Mutational analysis of a nanobody designed against a molybdenum cofactor cytidylyltransferase

The target is a molybdenum cofactor cytidylyltransferase from Clostridia.

Target sequence: MNIYSIILAAGEGRRAGGNKLSKPIGGRPMLEWVLKSAVKARFAGVILVAGKEKDFCEKLGNMYGVTVLYNPDFKSGMSSSLKKGVSGLPAGCDGFAVMLGDMPFVKTETLNLLIREFEKWPYIVAPVFDGKRGHPPIISVEFRAKIMELSGDIGARNVIQNHIERVRLVDVEDEGVVKDIDTF

Starting nanobody, numbered sequentially along the chain: QVQLVESGGGLVQAGGSLRLSCAASGFTISNSTLYWYRQAPGKEREWVAAISSRSGLTRYADSVKGRFTISRDNAKNTVYLQMNSLKPEDTAVYYCNVYIIIDAYRVLSYWGQGTQVTVSA

Co-folded model of the target and the binder:
């Protein structure tokens, strides 16, 4: 199966004083940790959706050999960036992971586990840590039209909730699936 | 109050059949996706089969496709695993599992105690 990663990196980072994705975590930009994990995983390709930090995202994308898409409507809310990423998926794509640029602790082995579970359950797969629903979900391209109908600050969680009987939840031992960075 | 109780395990010769049952209480199985897992000694627990809620969509691990059938009886609030053409490699403790969605952020995961299946050569 051809499963892509879409990394949403278009947020403004206002609570972190702006330019959140470029701020260091362990001596490395936060977004770079997300890219490293995605590139090492068994995705067929990686798409990075940039917004406010466009030049930074393009630099990192070139460094890691991933496709960078700029969303000029990034201030319209999360749905515009997700739609931009989904619009960039190639023909023959079977599914896509919705990864968040502010969640640097998701492990490569967790991503690979979710990919394997999606191959067994090719609809919607999502991680759970300690009873908490986490990121990234992997979503079949059959839901592409539903994604393209989203508006405002609505993300993939809405599509997942509206199709819950198609969702397989996977227990993981990776706290990174529920741990985002809001402030420094 | 959610409880899952597996039964129907036992000792069987290779090529034989068993039917496992998972009796559920404290929730209605028609509203949930239910899973069978198994764990052989010294190995990781592995997914075997799933049956979706109202759609009746079924999926199987490659190792059991064509031999195992998952089904449910909503009136008895029970899920079944029919296991045919059993192999020694099918020897494991078999577990029933469900996730109950609380809201957009939380779930509860429930497991049965398991039932032993032993397949002799």
């Amino acid at each position: 199966m051809n499963i892509y990663s879409i990394i949403l990196a278009a947020g403004e980072g206002r609570r972190a004083g702006g330019n959140k994705l470029s701020k260091p975590i362990g001596g490395r930009p936060m977004l770079e940790w997300v890219l490293k994990s995605a590139v090492k995983a068994r995705f067929a390709g990686v798409i990075l959706v940039a917004g406010k930090e466009k030049d930074f995202c393009e630099k990192l994308g070139n460094m890691y050999g991933v496709t960078v898409l700029y969303n000029p409507d990034f201030k319209s809310g999360m749905s515009s960036s997700l739609k931009k990423g989904v619009s960039g998926l190639p023909a023959g794509c079977d599914g896509f992971a919705v990864m968040l640029g502010d969640m640097p602790f998701v492990k490569t082995e967790t991503l690979n586990l979710l990919i394997r579970e999606f191959e067994k359950w090719p609809y919607i797969v999502a991680p759970v840590f300690d009873g908490k629903r986490g990121h990234p979900p992997i979503i079949s391209v059959e839901f592409r039209a539903k994604i393209m109908e989203l508006s405002g600050d609505i993300g993939a969680r809405n599509v997942i909730q509206n199709h819950i009987e198609r969702v397989r939840l996977v227990d993981v031992e990776d706290e990174g699936v529920v741990k985002d960075i809001d402030t420094f | 109050q959610v409880q899952l109780v597996e039964s129907g395990g036992g000792l069987v010769q290779a090529g034989g059949s068993l039917r496992l049952s998972c009796a559920a209480s404290g929730f209605t199985i028609s509203n949930s996706t239910l899973y069978w897992y198994r764990q052989a000694p010294g190995k990781e627990r592995e997914w075997v089969a799933a049956i979706s809620s109202r759609s009746g969509l079924t999926r199987y691990a490659d190792s059991v496709k064509g031999r195992f059938t998952i089904s449910r009886d909503n009136a008895k609030n029970t899920v079944y695993l029919q296991m045919n053409s059993l192999k020694p490699e099918d020897t494991a403790v078999y577990y029933c599992n469900v996730y109950i969605i609380i809201d957009a952020y939380r779930v509860l995961s429930y497991w049965g105690q398991g039932t032993q299946v032993t397949v002799s050569a």

Every statement about binding rests on a computed assessment of the interface, and the structures too are predicted rather than measured.

Mutant 1. From what the model says, combining T33R, Y99M and Y105W likely diminishes binding. In the starting design, the first baseline, T33 of CDR1 grazes target E165. In CDR3, Y99 lies against target L169 and hydrogen-bonds to D171, while Y105 pairs backbones with target R133 and leans on R157. The mutant cannot be placed reliably. Methionine lacks the tyrosine hydroxyl, a plausible cost at 99, but the mutations cannot be judged separately.

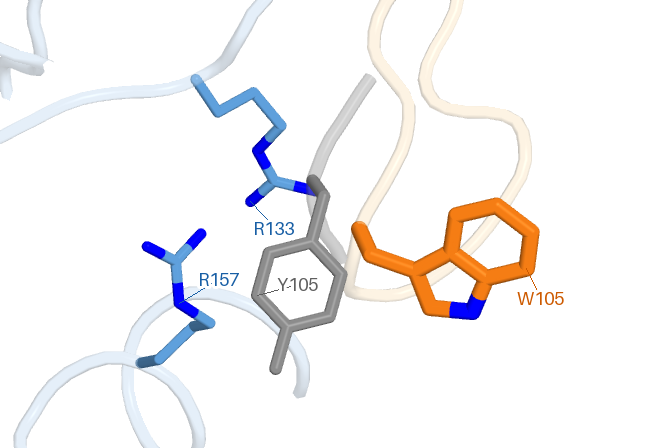
Y105W overlaid on the baseline pose near target R133 and R157, with the old side chain gray, the new one orange and target residues blue. Only one of the repeated predictions is pictured each time, with dashes for its possible hydrogen bonds; the text counts only contacts that most of the models share.

Mutant 2. The L57N/Y99H variant of the binder is predicted to lose affinity. L57 of CDR2 rests against target Y123, a ring better suited to leucine than to a polar amide. Histidine at 99 is shorter than tyrosine and may not reach target D171. Both explanations are inferences, as the model settles on no binding mode.

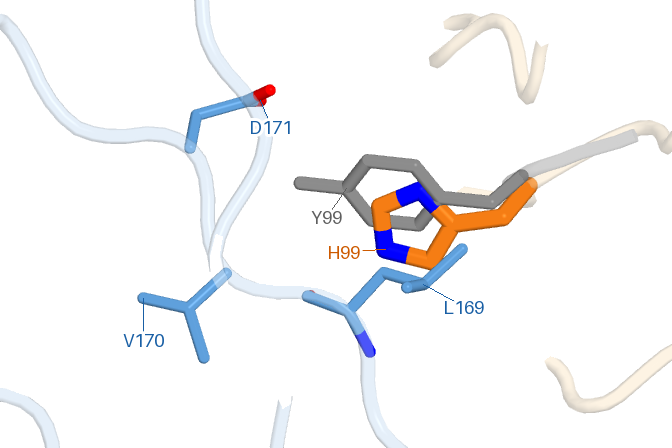
Y99H overlaid on the baseline pose, with target L169, V170 and D171.

Mutant 3. When S53N, Y105Q and R106L are introduced, the modelled complex with the target is weaker, and its geometry is uncertain. In the baseline, S53 of CDR2 only brushes target E165, and R106 of CDR3 only brushes G131 and R133. Glutamine at 105 removes the ring beside target R157 but could in principle keep the backbone bond to R133. These contacts offer no clear cause for the loss.

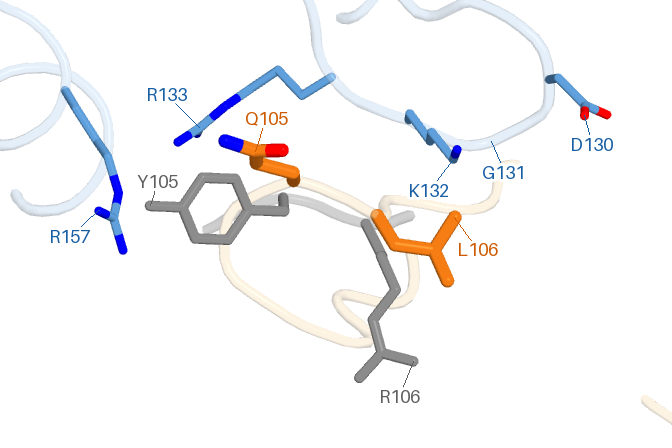
Y105Q and R106L, with target D130, G131, K132, R133 and R157.

Mutant 4. The model suggests that S55D with R59Q likely diminishes binding. Both lie in CDR2, where S55 has only marginal contact with target E165. R59 does more, hydrogen-bonding to the backbone of target K120 and lying along W121 and P122. The shorter, neutral glutamine may be unable to do the same, although no dependable structure is available to show this.

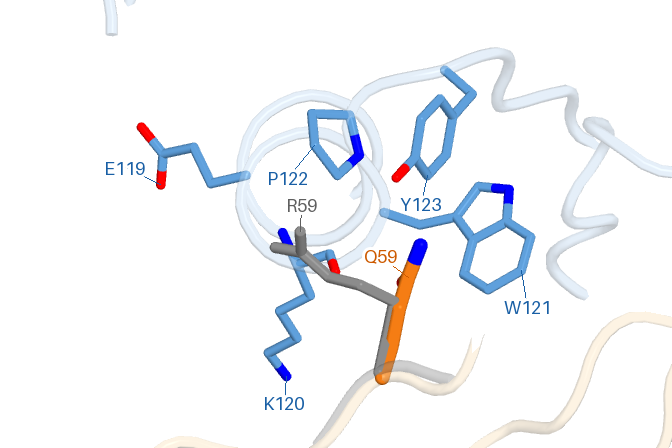
R59Q overlaid on the baseline pose, with target E119 through Y123.

Mutant 5. The Y105I/V107I variant is expected to lose affinity. Binder V107 nestles among target V128, G131, R133 and L169 and forms a backbone hydrogen bond with G131. An extra carbon could crowd this site, and a branched residue at 105 could disturb the neighboring backbone pairing with target R133. With no trustworthy pose for the mutant, neither possibility is established.

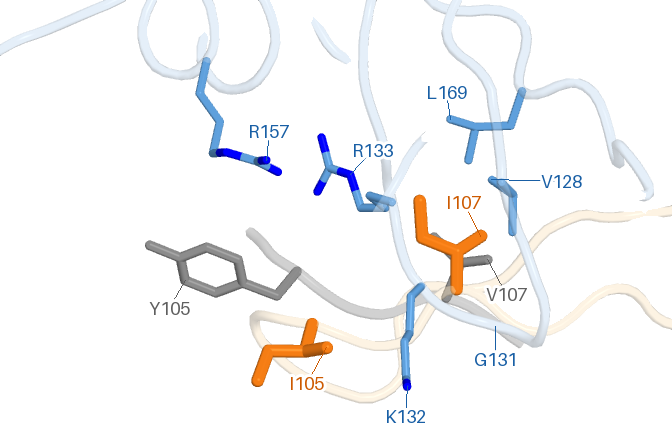
V107I and Y105I overlaid on the baseline pose, with target V128, G131, K132, R133, R157 and L169.

Mutant 6. When T33I and S55D are introduced, the predicted complex is much tighter. Both original residues only skim target E165. I33 now sits against target W121, E165, R166 and V167, where a larger nonpolar side chain can cover ring and aliphatic surface. D55 forms a salt bridge with target R166, despite the like charge of nearby E165. Binder S52 also gains a hydrogen bond to the target E165 backbone, and I101 reaches target L169. Neither mutation is isolated, and mutant 4 shows that S55D does not ensure a gain. This pair is carried forward as the baseline.

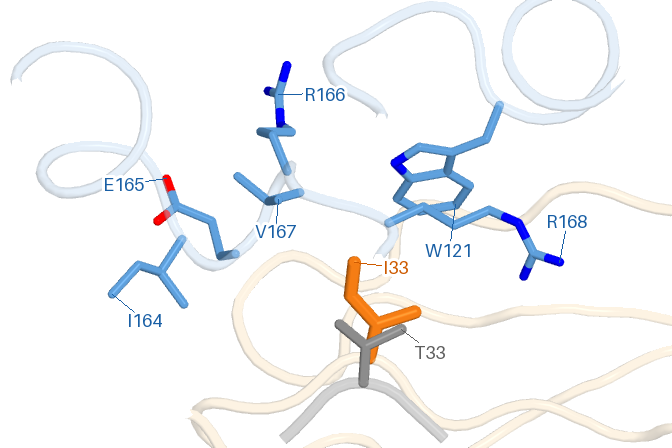
T33I, with target W121 and I164 through R168.

Mutant 7. According to the model, Y105E with S109K likely has little effect on binding. E105 keeps the backbone bond to target R133, which needs no ring, and in this baseline Y105 already lacks steady contact with R157. At 109 in CDR3, lysine turns a glancing contact with target D171 into a salt bridge, and the binder's A104 backbone gains a bond to target R133. These additions bring no clear net benefit, so the baseline stands.

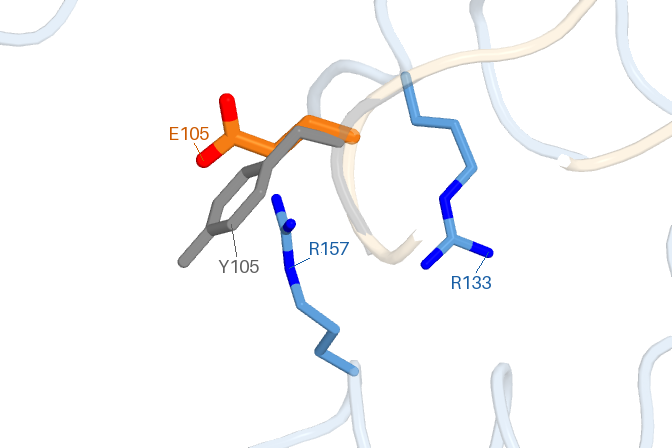
Y105E, with target R133 and R157.

Mutant 8. The S32H/S53G variant is predicted to keep about the same affinity. Neither position 32 in CDR1 nor position 53 in CDR2 touches the target consistently, before or after mutation, which fits the neutral result. Binder I101 picks up contact with target R133, but the pair is not retained.

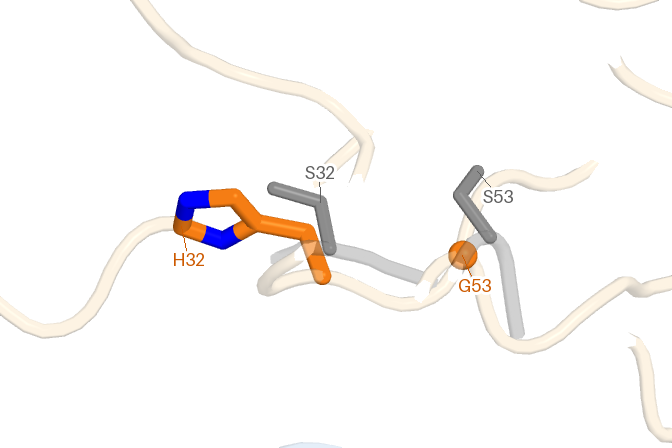
S32H and S53G, with no target residue close enough to be drawn.

Mutant 9. When I29F and Y105E are introduced, the computed complex is weaker. Position 29 in CDR1 makes no lasting target contact as either residue, and E105 preserves the backbone bond to target R133. The contacts do not explain the decline. An indirect effect of the bulkier phenylalanine on loop shape is possible but unproven.

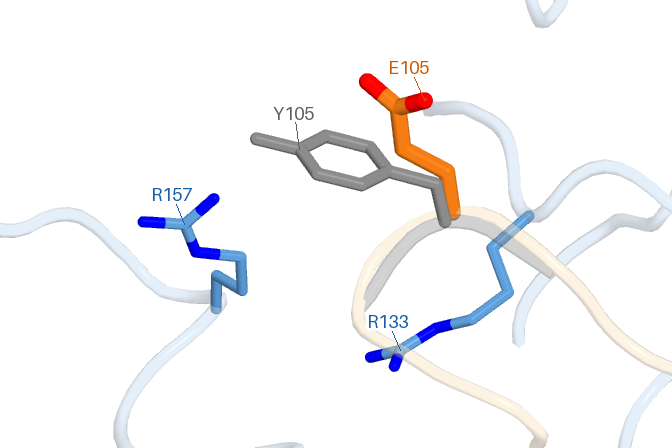
Y105E beside target R133 and R157.

Mutant 10. From what the model says, S32H with S109K likely enhances binding. H32 stays clear of the target, whereas K109 lies against target D171 and forms a salt bridge that serine cannot make. Binder I101 again gains contact with target R133. The charge pair is the most visible explanation, but each mutation has already appeared in a neutral mutant, so the credit belongs to the combination. Both join the baseline.

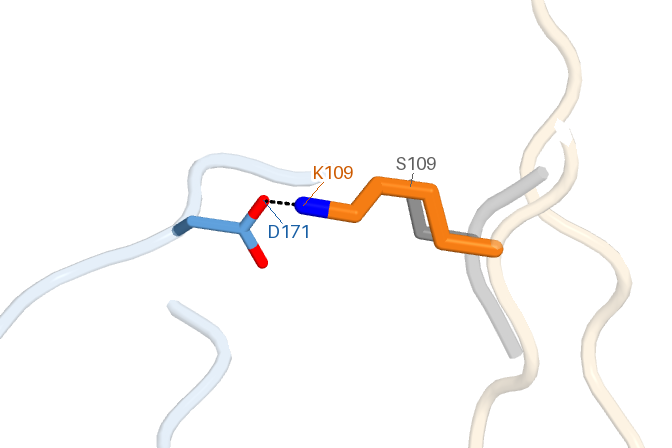
S109K, with target D171.

Mutant 11. The S52N/D55A variant is predicted to lose much of its affinity. In the baseline, S52 of CDR2 touches target W121 and hydrogen-bonds to the E165 backbone, in a space that may be tight for asparagine. Alanine at 55 relieves the like-charge approach to target E165 but gives up the salt bridge to R166. The model no longer places the binder with any certainty, and either mutation could be responsible.

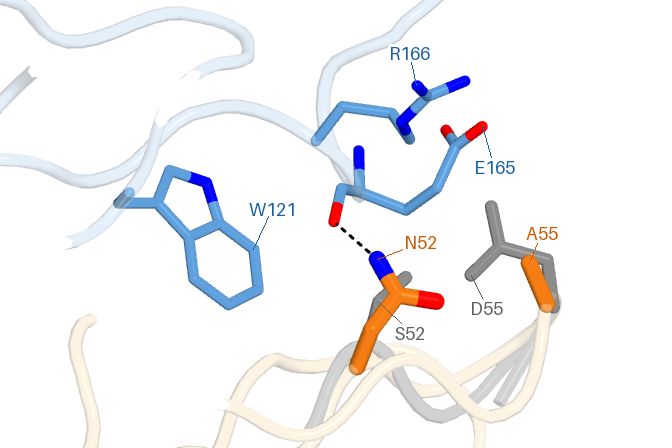
S52N and D55A, with target W121, E165 and R166.

Mutant 12. When D55N and Y99L are introduced, the modelled complex is far weaker, with no well-defined arrangement. Asparagine keeps the shape of D55 but not the charge that pairs with target R166. Leucine at 99 could still meet target L169, but its side chain cannot hydrogen-bond to D171. The result is consistent with a need for these polar interactions, without showing which matters more.

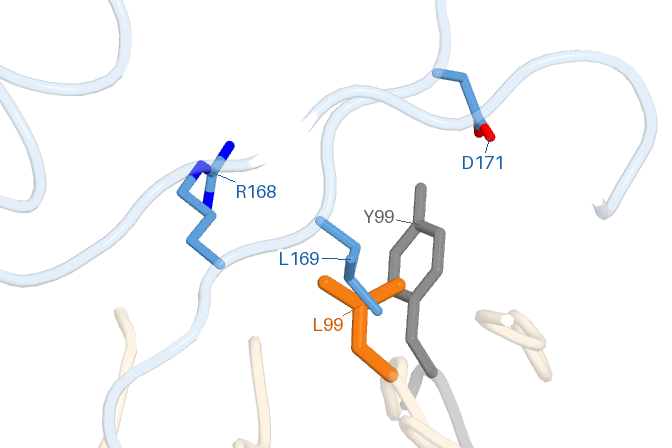
Y99L overlaid on the baseline pose, with target R168, L169 and D171.

Mutant 13. The model indicates that I33L, D55G and V107T together likely diminish binding sharply. Leucine branches differently from I33 and may fit less well against target W121 and V167. Glycine removes the salt bridge to target R166, and threonine brings a hydroxyl to the site beside the nonpolar target L169. No reliable pose emerges, so the loss cannot be apportioned.

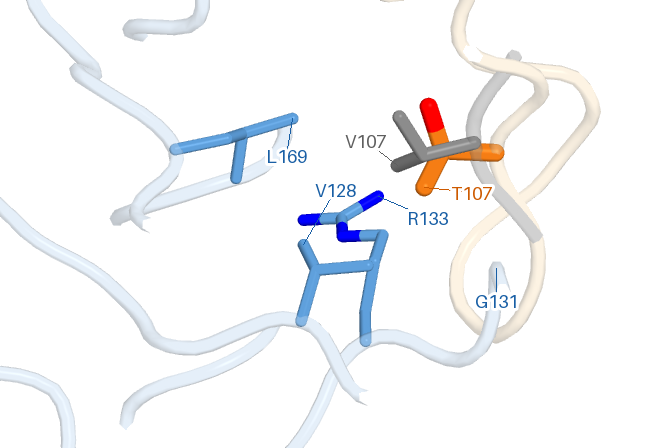
V107T, with target V128, G131, R133 and L169.

Mutant 14. The I29F/S53G/Y105E variant is predicted to gain affinity. F29 remains away from the target, G53 just reaches target E165, and E105 keeps its backbone bond to R133. Another hydrogen bond to target R133 shifts from the backbone of binder D103 to that of A104. Binder S52 loses its bond to target E165, and R54 its contact there. Glutamate may suit the nearby target arginines, but no salt bridge appears, and Y105E brings no gain in mutants 7 and 9. The contacts leave the improvement unexplained, and it may depend on the surrounding sequence. All three mutations enter the baseline.

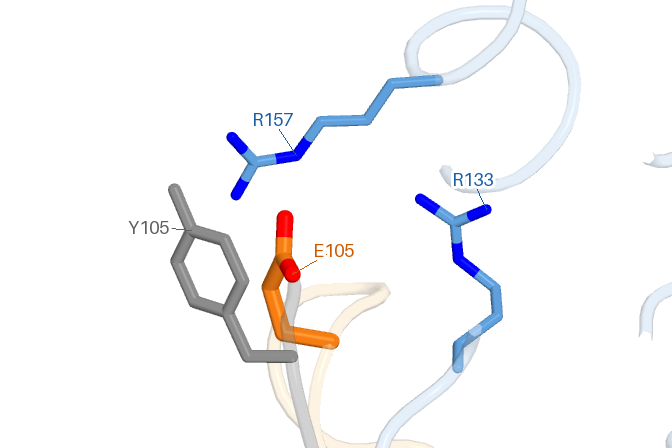
Y105E near target R133 and R157.

Mutant 15. When G53S and A104P are introduced, the predicted complex is weaker. A104 of CDR3 hydrogen-bonds through its backbone to target R133 and rests on the helix bearing R157 and Q161. P104 only grazes these residues, and the bond is lost, plausibly because proline constrains the loop. S53 still just touches target E165. Binder S52 and R54 recover their contacts with that residue, apparently without compensating.

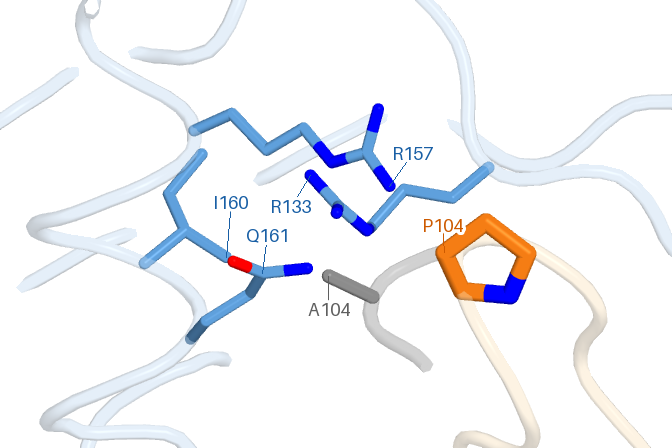
A104P, with target R133, R157, I160 and Q161.

Mutant 16. From what the model says, I33R with G53R likely diminishes binding greatly. I33 is fitted against target W121 and E165 through V167, while G53 is at the edge of E165. Arginines might pair with that glutamate, but they also bring bulk and positive charge near target R166. The binding mode is unresolved, so crowding and repulsion remain conjectures, though arginine at 33 also accompanies the loss in mutant 1.

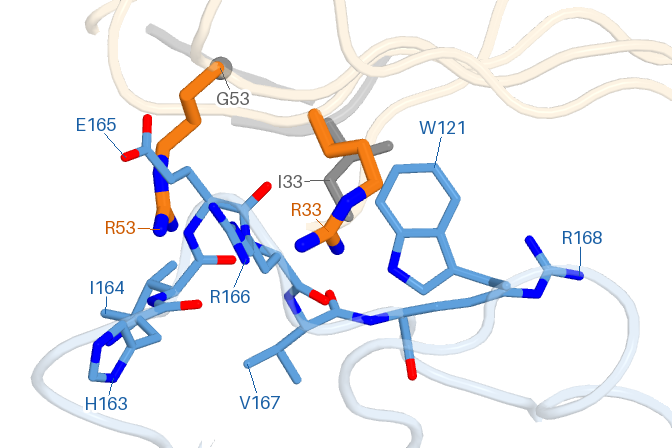
I33R and G53R overlaid on the baseline pose, with target W121 and H163 through R168.

Mutant 17. The Y35L/L57W variant is expected to lose affinity heavily. Y35 of CDR1 lies against target R168, and leucine cannot offer arginine an aromatic face. L57 contacts target Y123 and R166, where tryptophan may be too large. The model finds no convincing placement, and the two effects are not separated.

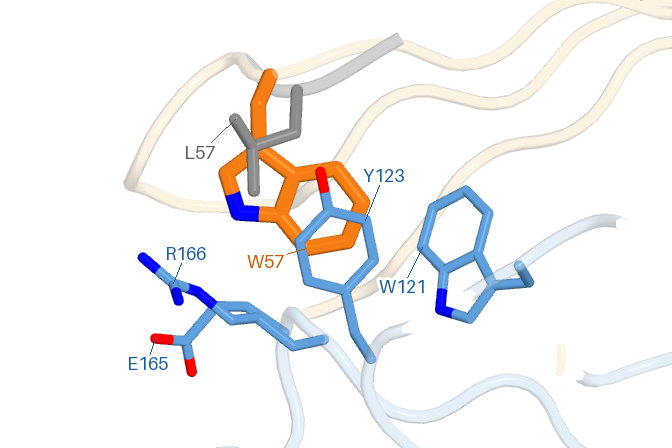
L57W, with target W121, Y123, E165 and R166.

The best design is mutant 14, which carries I29F, S32H, T33I, S53G, S55D, Y105E and S109K. Its interface is modelled with confidence, and it is predicted to bind far better than the starting nanobody.

Final sequence: QVQLVESGGGLVQAGGSLRLSCAASGFTFSNHILYWYRQAPGKEREWVAAISGRDGLTRYADSVKGRFTISRDNAKNTVYLQMNSLKPEDTAVYYCNVYIIIDAERVLKYWGQGTQVTVSA

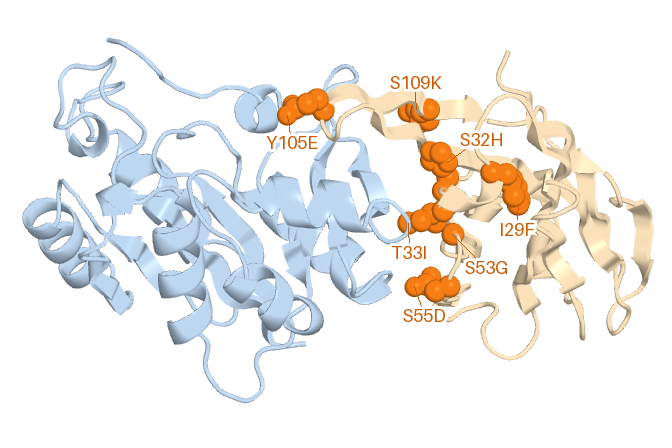
The whole final complex, with the target pale blue, the binder pale orange and side chains that differ from the start as orange spheres.

For this target, the predictions favor nonpolar contact around W121 and L169, supported by complementary charges. On the binder, this means isoleucine at 33 against target W121 and V167, leucine at 57 against Y123, and I101 and a compact V107 against L169. Aspartate at binder position 55 pairs with target R166, and lysine at 109 with D171. Binder Y99 and R59 supply long hydrogen-bonding side chains for target D171 and the K120 backbone, and Y35 supplies a ring for R168. Framework Y37 and W47 contact target R168 and K120, respectively, but are untested. CDR3 also binds through its backbone, at positions 103 to 105 and 107, to target R157, R133 and G131, with alanine favored at 104 and glutamate accepted at 105.

The predictions argue against removing the charge at 55, replacing Y99 or R59, placing arginine at 33 or proline at 104, and altering the fit at 35, 57 or 107. Every mutant combines mutations, so these preferences are inferences about individual positions, and the effects of 29, 32, 53 and 105 appear especially dependent on context.